Mutational analysis of a minibinder against Marinomonas RecX

The target was the regulatory protein RecX from an unclassified Marinomonas, possibly a single domain of it. All structures and outcomes below were computed with a structural model and remain unverified by experiment.

Target sequence: MDILIQIRESALNMLARREHSQFELRQKLASRFKEQAEEIENILLQLITDNYQSDQRFCESFIHFRQQKGYGKMRITAELRQKGINTDLMEASFNLLEVDWFELAYTLKRAKFGDTVSNDYKTRAKQYRYLQYRGFTSDQINYAIQEDSHNL

Starting binder, 66 residues: STFEALQKAFKALMKAEQAYEDDDDDDDELFEAFPKAWFSWIKALKAYDEAQGNFDYIDDLLLPPY

Predicted starting complex, target first:
Amino acid sequence: MDILIQIRESALNMLARREHSQFELRQKLASRFKEQAEEIENILLQLITDNYQSDQRFCESFIHFRQQKGYGKMRITAELRQKGINTDLMEASFNLLEVDWFELAYTLKRAKFGDTVSNDYKTRAKQYRYLQYRGFTSDQINYAIQEDSHNL
Amino acid sequence: STFEALQKAFKALMKAEQAYEDDDDDDDELFEAFPKAWFSWIKALKAYDEAQGNFDYIDDLLLPPY
Repeated sequence: MDILIQIRESALNMLARREHSQFELRQKLASRFKEQAEEIENILLQLITDNYQSDQRFCESFIHFRQQKGYGKMRITAELRQKGINTDLMEASFNLLEVDWFELAYTLKRAKFGDTVSNDYKTRAKQYRYLQYRGFTSDQINYAIQEDSHNL
Repeated sequence: STFEALQKAFKALMKAEQAYEDDDDDDDELFEAFPKAWFSWIKALKAYDEAQGNFDYIDDLLLPPY
């Protein structure tokens, strides 16, 4: 089987399972098809031109699935950067999806730590750090921990 | 390579997260693995970006390293 056909079929199988960024697809193909860089670029160009691969669709899909798993915007931004997505595309995708990051942080806090607002310093500090590493901003974290005004 | 270091750091973060999330006891030792893995990942991402000469990323929007 022609090497170009093998590369194309492998790429289409990956894309049939989920969206991929051009960078991620290139990395996977380079790992599977050693020393075929020119052929891989040829196939990537075809797939982009034919709309089988789209960084825009990947970025929107990635944000959607990651926020559903309780990851905040700053964490998702860092993950997208390592997937080769540029800042302009990220911004456009975040604006399009209009995720309520405050509500997401609140929901995650309740799912992980329960509904009770703790007055214990050590407990609140741990909850803060957990949400921080999930990629939420300080304002979003404070909203998630202190949302019930009766405990303020 | 800087990309290989980045991939390794991200796998370590995902492993530390999964271990903590799988533990119903809210283990403090498993939780403390987060800061180390997260910081290492962000440093590796920064090093990768610098090695590529790419300055399009907004580093100031990332969480503090500490």

The site was largely helical. The three-helix binder initially reached from target Phe23 and Gln27, across the helix bearing Arg75 to Gln82, to Lys112 and the stretch from Lys126 to Arg134. Each trial was compared with the template, the best design up to that point. Mutations always refer to the binder.

Trial 1. The first variant was p.Phe3Tyr + p.Tyr57Asn + p.Ile58Leu. In helix 1, Phe3 had rested on target Phe23 and Gln27; in helix 3, Tyr57 and Ile58 had grazed target Thr87 and Arg81, respectively. Predicted binding was unchanged, and the template stayed. Tyr3 and Leu58 kept their predecessors' contacts, while Asn57 made no stable one. Either aromatic ring appeared to suit position 3.

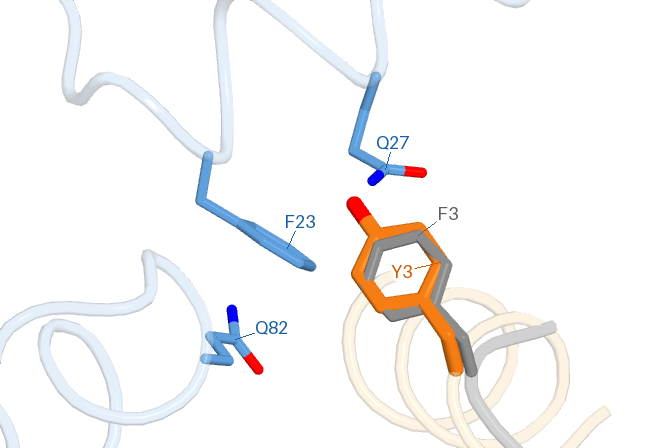
p.Phe3Tyr beside target Phe23, Gln27 and Gln82, with the old side chain gray, the new one orange and target residues blue. These views use one predicted model apiece and draw its polar contacts as dashes; a bond that most other predictions lack is treated as absent in the text.

Trial 2. In p.Phe10Tyr + p.Trp38Tyr, the outgoing Phe10 (helix 1) had packed against target Glu79 and Gln82, and Trp38 (helix 2) against target Tyr133. The variant ranked higher and became the template. Both tyrosines preserved that packing, and Tyr10 added a hydrogen bond to Glu79. A hydroxyl donor beside a carboxylate plausibly helped, although neither mutation was tested alone.

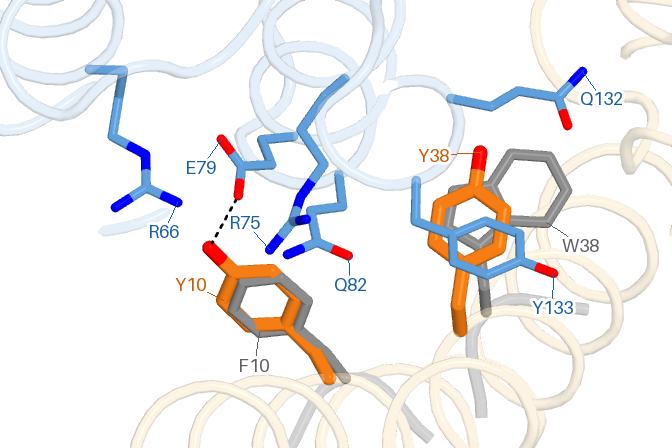
p.Phe10Tyr + p.Trp38Tyr with target Glu79, Gln82 and Tyr133.

Trial 3. Next came p.Tyr20Ile + p.Asp49Tyr + p.Leu61Met. Tyr20 (helix 1) had lain against target Lys112 and Tyr130, Asp49 (helix 2) had formed a salt bridge with target Arg81, and Leu61 (helix 3) had contacted target Met74. Predicted binding was reduced, and the variant was discarded. Ile20 made only a backbone hydrogen bond to Lys112, Tyr49 lay against Arg81, and Met61 moved to Thr77 and Arg81. Binder Glu21 and Asp26 lost their salt bridges to Lys112 and Lys126, respectively, so removing the Tyr20 ring may have unsettled its neighbors.

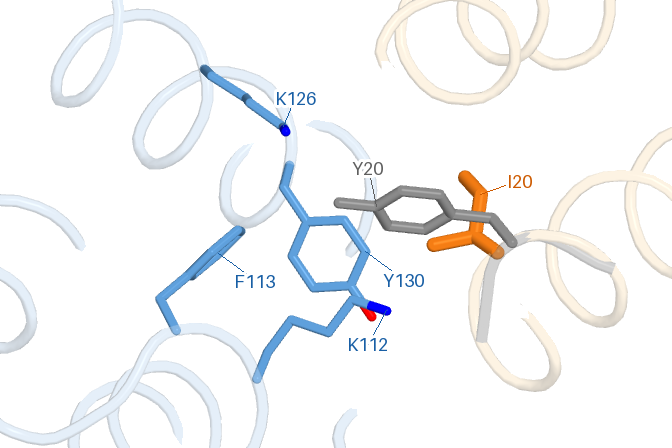
p.Tyr20Ile among target Lys112, Phe113, Lys126 and Tyr130.

Trial 4. The mutations were p.Tyr10Asn + p.Leu45Met + p.Leu63Gln. Tyr10 had engaged target Glu79 and Gln82, Leu45 (helix 2) had covered target Ala78, and Leu63 (helix 3) had brushed target Gln132. This design scored far below the template and was dropped. The model could not place it reliably, leaving no contacts to interpret. Loss of the ring at position 10 was one possible cause.

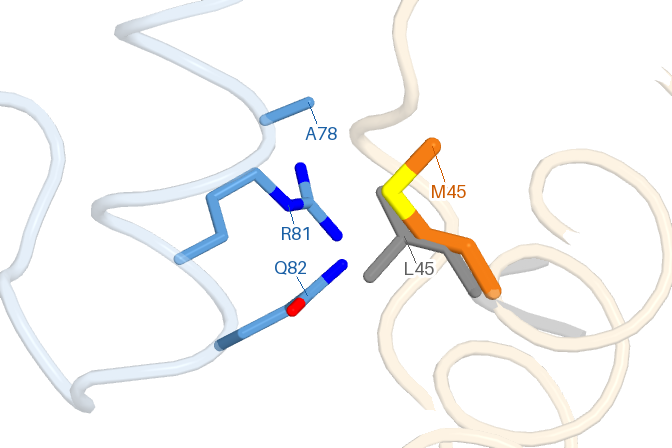
p.Leu45Met near target Ala78, Arg81 and Gln82.

Trial 5. With p.Glu32Asp + p.Asp56Ser + p.Leu61Glu, the residues replaced were Glu32 (helix 2), paired with target Arg129; Asp56 (loop), paired with target Arg81; and Leu61, on target Met74. The ranking hardly moved, so the template was retained. The shorter Asp32 only just reached Arg129, Ser56 had no lasting contact, and Glu61 skimmed Met74 and Thr137. Both salt bridges seemed dispensable, perhaps because water competes for exposed charges.

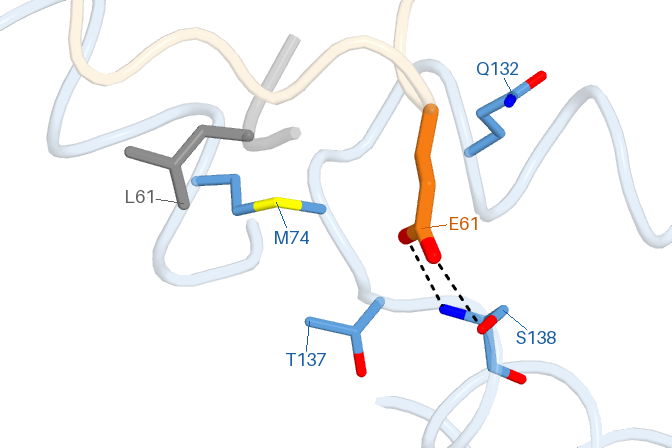
p.Leu61Glu near target Met74 and Thr137, with the old binder superposed on the new pose.

Trial 6. The pair p.Tyr20Ser + p.Pro65Ala altered Tyr20, seated on target Lys112 and Tyr130, and Pro65, a tail residue in slight contact with target Gln132. The calculation disfavored it, and the template stood. Ala65 behaved like the proline, but Ser20 merely grazed Lys112. Binder Glu21 lost its Lys112 salt bridge and its hold on Tyr130, although binder Asp25 picked up Lys112. Together with trial 3, this suggested that the Tyr20 ring supported the surrounding polar network.

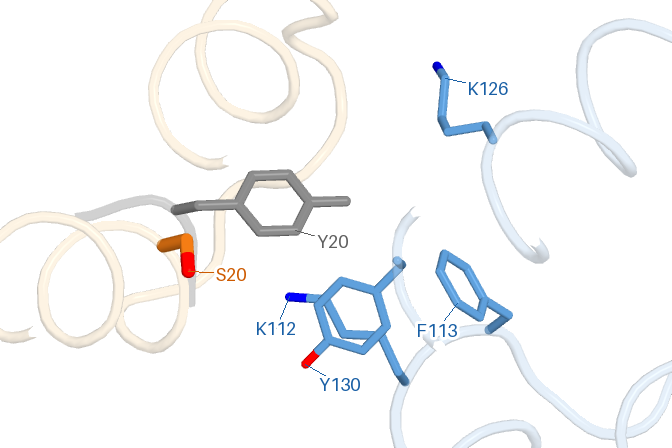
p.Tyr20Ser with target Lys112, Phe113, Lys126 and Tyr130.

Trial 7. This trial combined p.Asp28Pro + p.Asp49Gln + p.Pro65Glu. Asp28 (helix 2) and Asp49 had formed salt bridges with target Lys126 and Arg81, respectively, and Pro65 had lightly touched target Gln132. The variant scored level with the template and was not adopted. Gln49 still leaned on Arg81, whereas Pro28 and Glu65 had no stable partners. Neither acid appeared essential, even with some packing by binder Phe31 and Trp41 also lost.

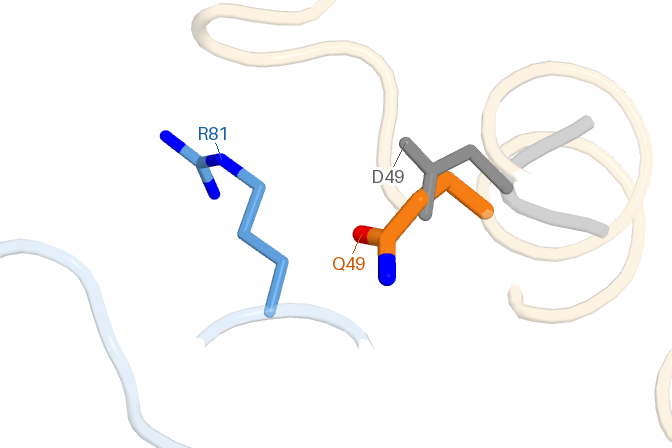
p.Asp49Gln beside target Arg81.

Trial 8. Before p.Phe3Trp + p.Pro35Gly + p.Asp56Ser, Phe3 had contacted target Phe23 and Gln27, Pro35 (helix 2) target Tyr133, and Asp56 target Arg81. Predicted binding was improved, and all three mutations were carried forward. Trp3 kept the same partners, Ser56 had none, and Gly35 scarcely met Tyr133, against which binder Phe31 now packed. The larger indole or the removal of a helical proline might have contributed, but the contacts did not clearly explain the gain.

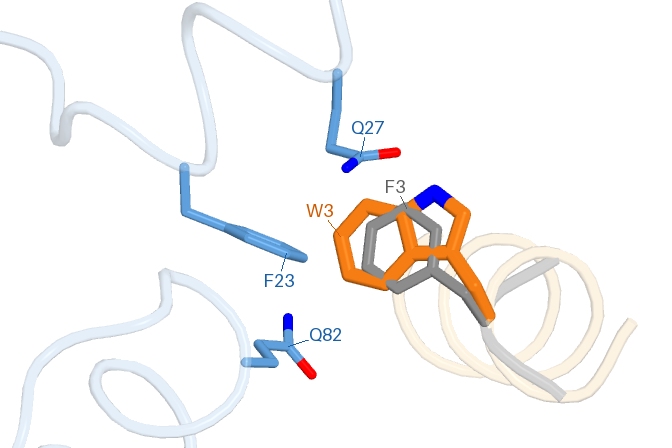
p.Phe3Trp with target Phe23, Gln27 and Gln82.

Trial 9. In p.Met14Phe + p.Phe39Leu, Met14 (helix 1) had been marginally in contact with target Arg66 and Arg75, and Phe39 (helix 2) had rested on target Tyr133. The calculation showed no preference, leaving the template in place. Neither new residue held a contact. Other binder rings around Tyr133 probably made Phe39 redundant.

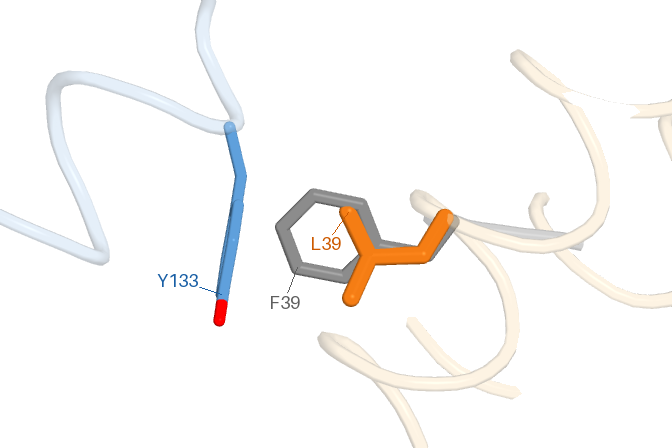
p.Phe39Leu near target Tyr133.

Trial 10. The set p.Glu21Lys + p.Trp41Ile + p.Leu62Val involved all three helices. Glu21 had formed salt bridges with target Lys112 and Arg134 and a hydrogen bond with Tyr130. Trp41 had spanned target Arg75, Ala78, Glu79 and Gln82, hydrogen-bonding to the last, and Leu62 had grazed target Met74. The design ranked lower and was set aside. Its pose shifted: Lys21 hydrogen-bonded to Tyr71 but sat near the like-charged Arg134, Ile41 reached only Ala78, and Val62 remained marginal. Charge repulsion and lost packing were both plausible causes.

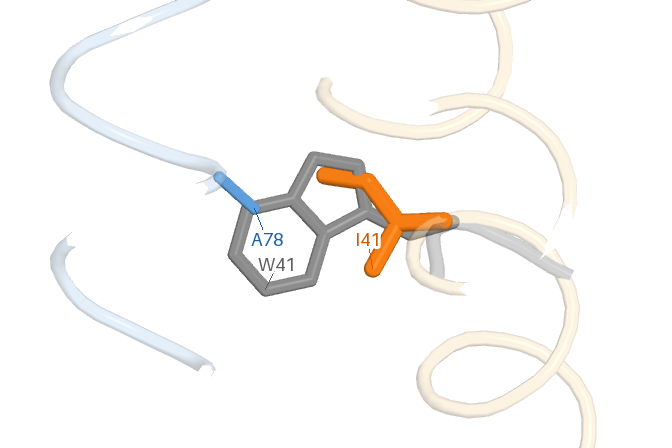
p.Trp41Ile beside target Ala78, with the old binder superposed on the new pose.

Trial 11. The next set was p.Tyr38Asn + p.Leu61Phe + p.Pro65Ala. Tyr38 had lain on target Tyr133 and Leu61 on target Thr77, while Pro65 had no consistent partner. Predicted binding was unchanged, and the template was kept. Asn38 still packed against Tyr133, although binder Phe39 no longer did; Phe61 and Ala65 brushed Met74 and Gln132, respectively. Position 38 apparently did not require a ring.

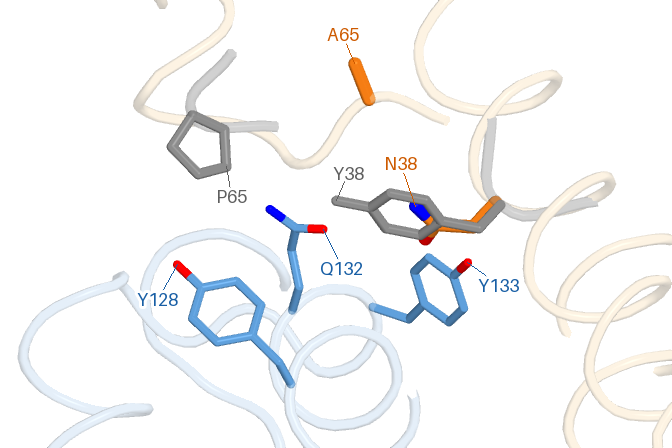
p.Tyr38Asn + p.Pro65Ala with target Tyr128, Gln132 and Tyr133.

Trial 12. For p.Tyr10Lys + p.Glu21Gly + p.Leu63Asn, the original Tyr10 had engaged target Glu79 and Gln82, Glu21 had linked target Lys112, Tyr130 and Arg134, and Leu63 had made no stable contact. The variant scored below the template and was not retained. Lys10 formed a salt bridge with Glu79 but approached the positive Arg66, Gly21 kept only a trace of contact with Lys112, and Asn63 stayed free. The new ion pair probably could not offset that repulsion and the loss of both the ring and the acid.

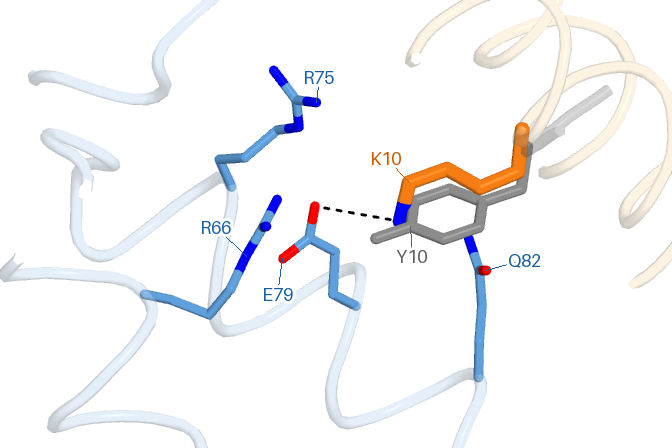
p.Tyr10Lys among target Arg66, Arg75, Glu79 and Gln82.

Trial 13. In p.Trp3Tyr + p.Tyr10Phe + p.Leu62Met, Trp3 had covered target Phe23 and Gln27, Tyr10 had packed on target Glu79 and Gln82 with a hydrogen bond to Glu79, and Leu62 had skimmed target Met74. The design ranked alongside the template without replacing it. Both new rings preserved the packing, the hydrogen bond disappeared, and Met62 found no steady partner. The ring at position 10 thus seemed more important than its hydroxyl, which weakened the explanation offered for trial 2.

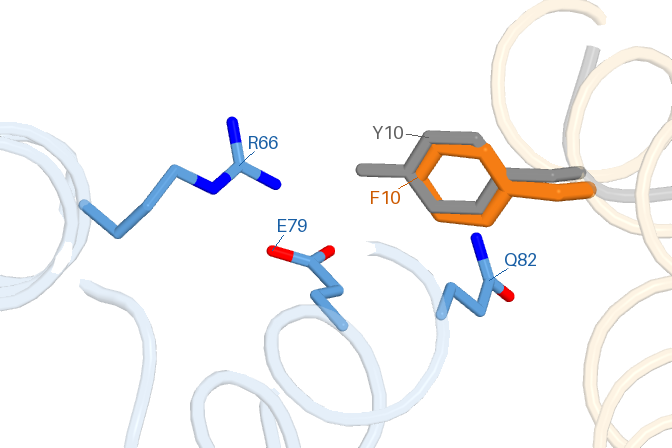
p.Tyr10Phe with target Arg66, Glu79 and Gln82.

Trial 14. The combination p.Asp28Asn + p.Glu32Ile + p.Tyr57Gln replaced acids paired with target Lys126 and Arg129, respectively, and a ring lying on target Arg81. It was neither favored nor disfavored by the calculation, and the template remained. Asn28 only brushed Lys126, while Ile32 and Gln57 disengaged. As in earlier trials, these positions appeared to contribute little.

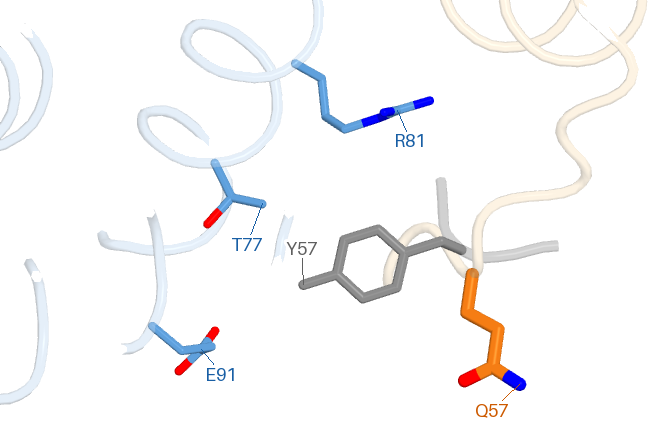
p.Tyr57Gln near target Thr77, Arg81 and Glu91.

Trial 15. The mutations p.Asp59Tyr + p.Leu62Met + p.Pro64Lys lay in helix 3 and the tail. Asp59 and Pro64 had lacked stable contacts, and Leu62 had just reached target Met74. The calculation favored this variant, which became the template. Tyr59 hydrogen-bonded to Arg81, Met62 packed against Met74 and Ala78, and the backbones of Met62 and Lys64 hydrogen-bonded to Gln132. Binder Ile58 also gained Thr77, and binder Tyr66 gained Ala125 and Tyr128. Because Met62 had made no such contacts in trial 13, the segment probably settled as a whole, perhaps aided by removal of the rigid proline.

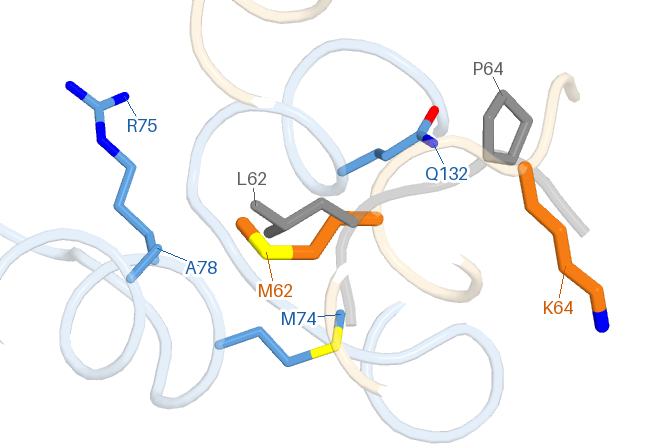
p.Leu62Met + p.Pro64Lys with target Met74, Arg75, Ala78 and Gln132.

Trial 16. In helix 2, p.Tyr38Trp + p.Trp41Asp changed Tyr38, on target Tyr133, and Trp41, which had covered target Arg75, Ala78 and Glu79 and hydrogen-bonded to Gln82. Predicted binding was reduced, so neither mutation was kept. Trp38 packed against Gln132 and Tyr133 and hydrogen-bonded to the Tyr133 backbone, but Asp41 scarcely reached Gln82. Since the starting design had accommodated Trp38, losing the broad indole at position 41 was the likelier cause.

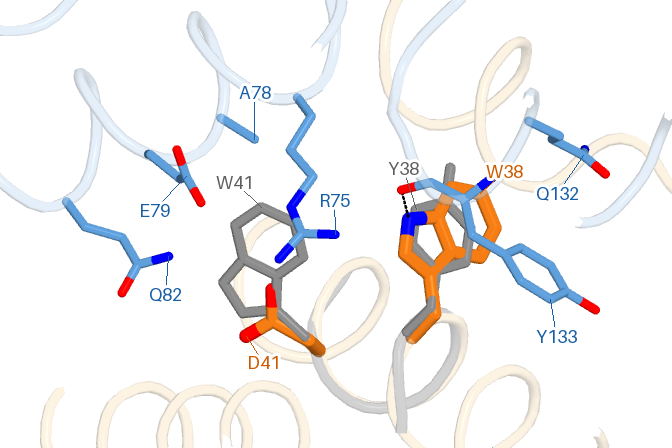
p.Tyr38Trp + p.Trp41Asp with target Arg75, Ala78, Glu79, Gln82, Gln132 and Tyr133.

Trial 17. With p.Leu13Thr + p.Ile58Leu, the outgoing Leu13 (helix 1) had grazed target Arg75, and Ile58 had rested on target Met74 and Thr77. The ranking was essentially the same, and the template was retained. Thr13 made no stable contact, while Leu58 kept both partners, suggesting that either aliphatic isomer fitted there.

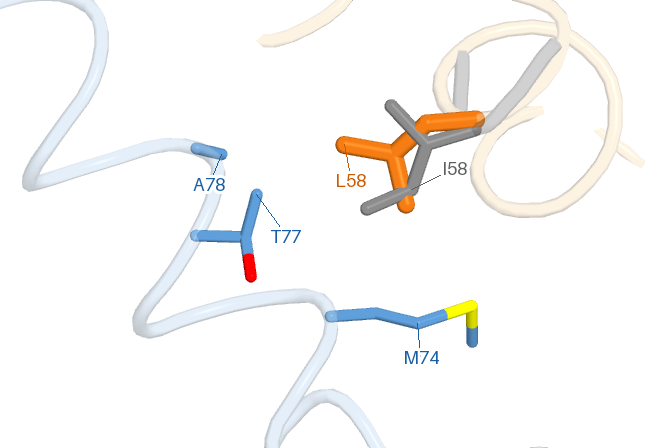
p.Ile58Leu beside target Met74, Thr77 and Ala78.

The best design overall came from trial 15 and carried p.Phe3Trp + p.Phe10Tyr + p.Pro35Gly + p.Trp38Tyr + p.Asp56Ser + p.Asp59Tyr + p.Leu62Met + p.Pro64Lys. It ranked far higher than the starting binder, and its interface was predicted with confidence.

Final sequence: STWEALQKAYKALMKAEQAYEDDDDDDDELFEAFGKAYFSWIKALKAYDEAQGNFSYIYDLMLKPY

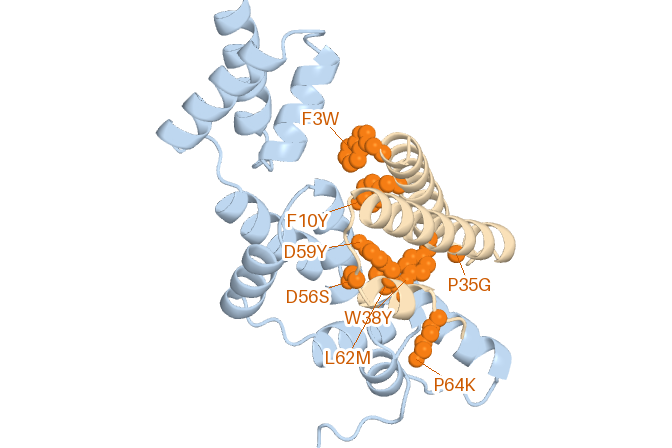
The final complex, with the target pale blue, the binder pale orange and side chains differing from the start shown as orange spheres.

Although mutations were always tested in groups, the predictions consistently favored a few binder features: an aromatic ring at position 10 against target Glu79 and Gln82, tryptophan at 41 across target Arg75 to Gln82, tyrosine at 20 on target Lys112 and Tyr130, and glutamate at 21 between target Lys112 and Arg134. Each aromatic tried at position 3 suited target Phe23 and Gln27. The calculation also favored Tyr59, Met62 and Lys64 together, engaging target Arg81, Met74, Ala78 and Gln132. Binder Glu17, Asp26, Phe31 and Phe34 lay in the interface but were never varied.

The acids at binder positions 28, 32, 49 and 56 and the rings at 38, 39 and 57 appeared replaceable. The predictions disfavored designs with smaller or nonaromatic side chains at 10, 20 or 41, with the acid at 21 removed, or with lysine at 10 or 21, close to the target's arginines.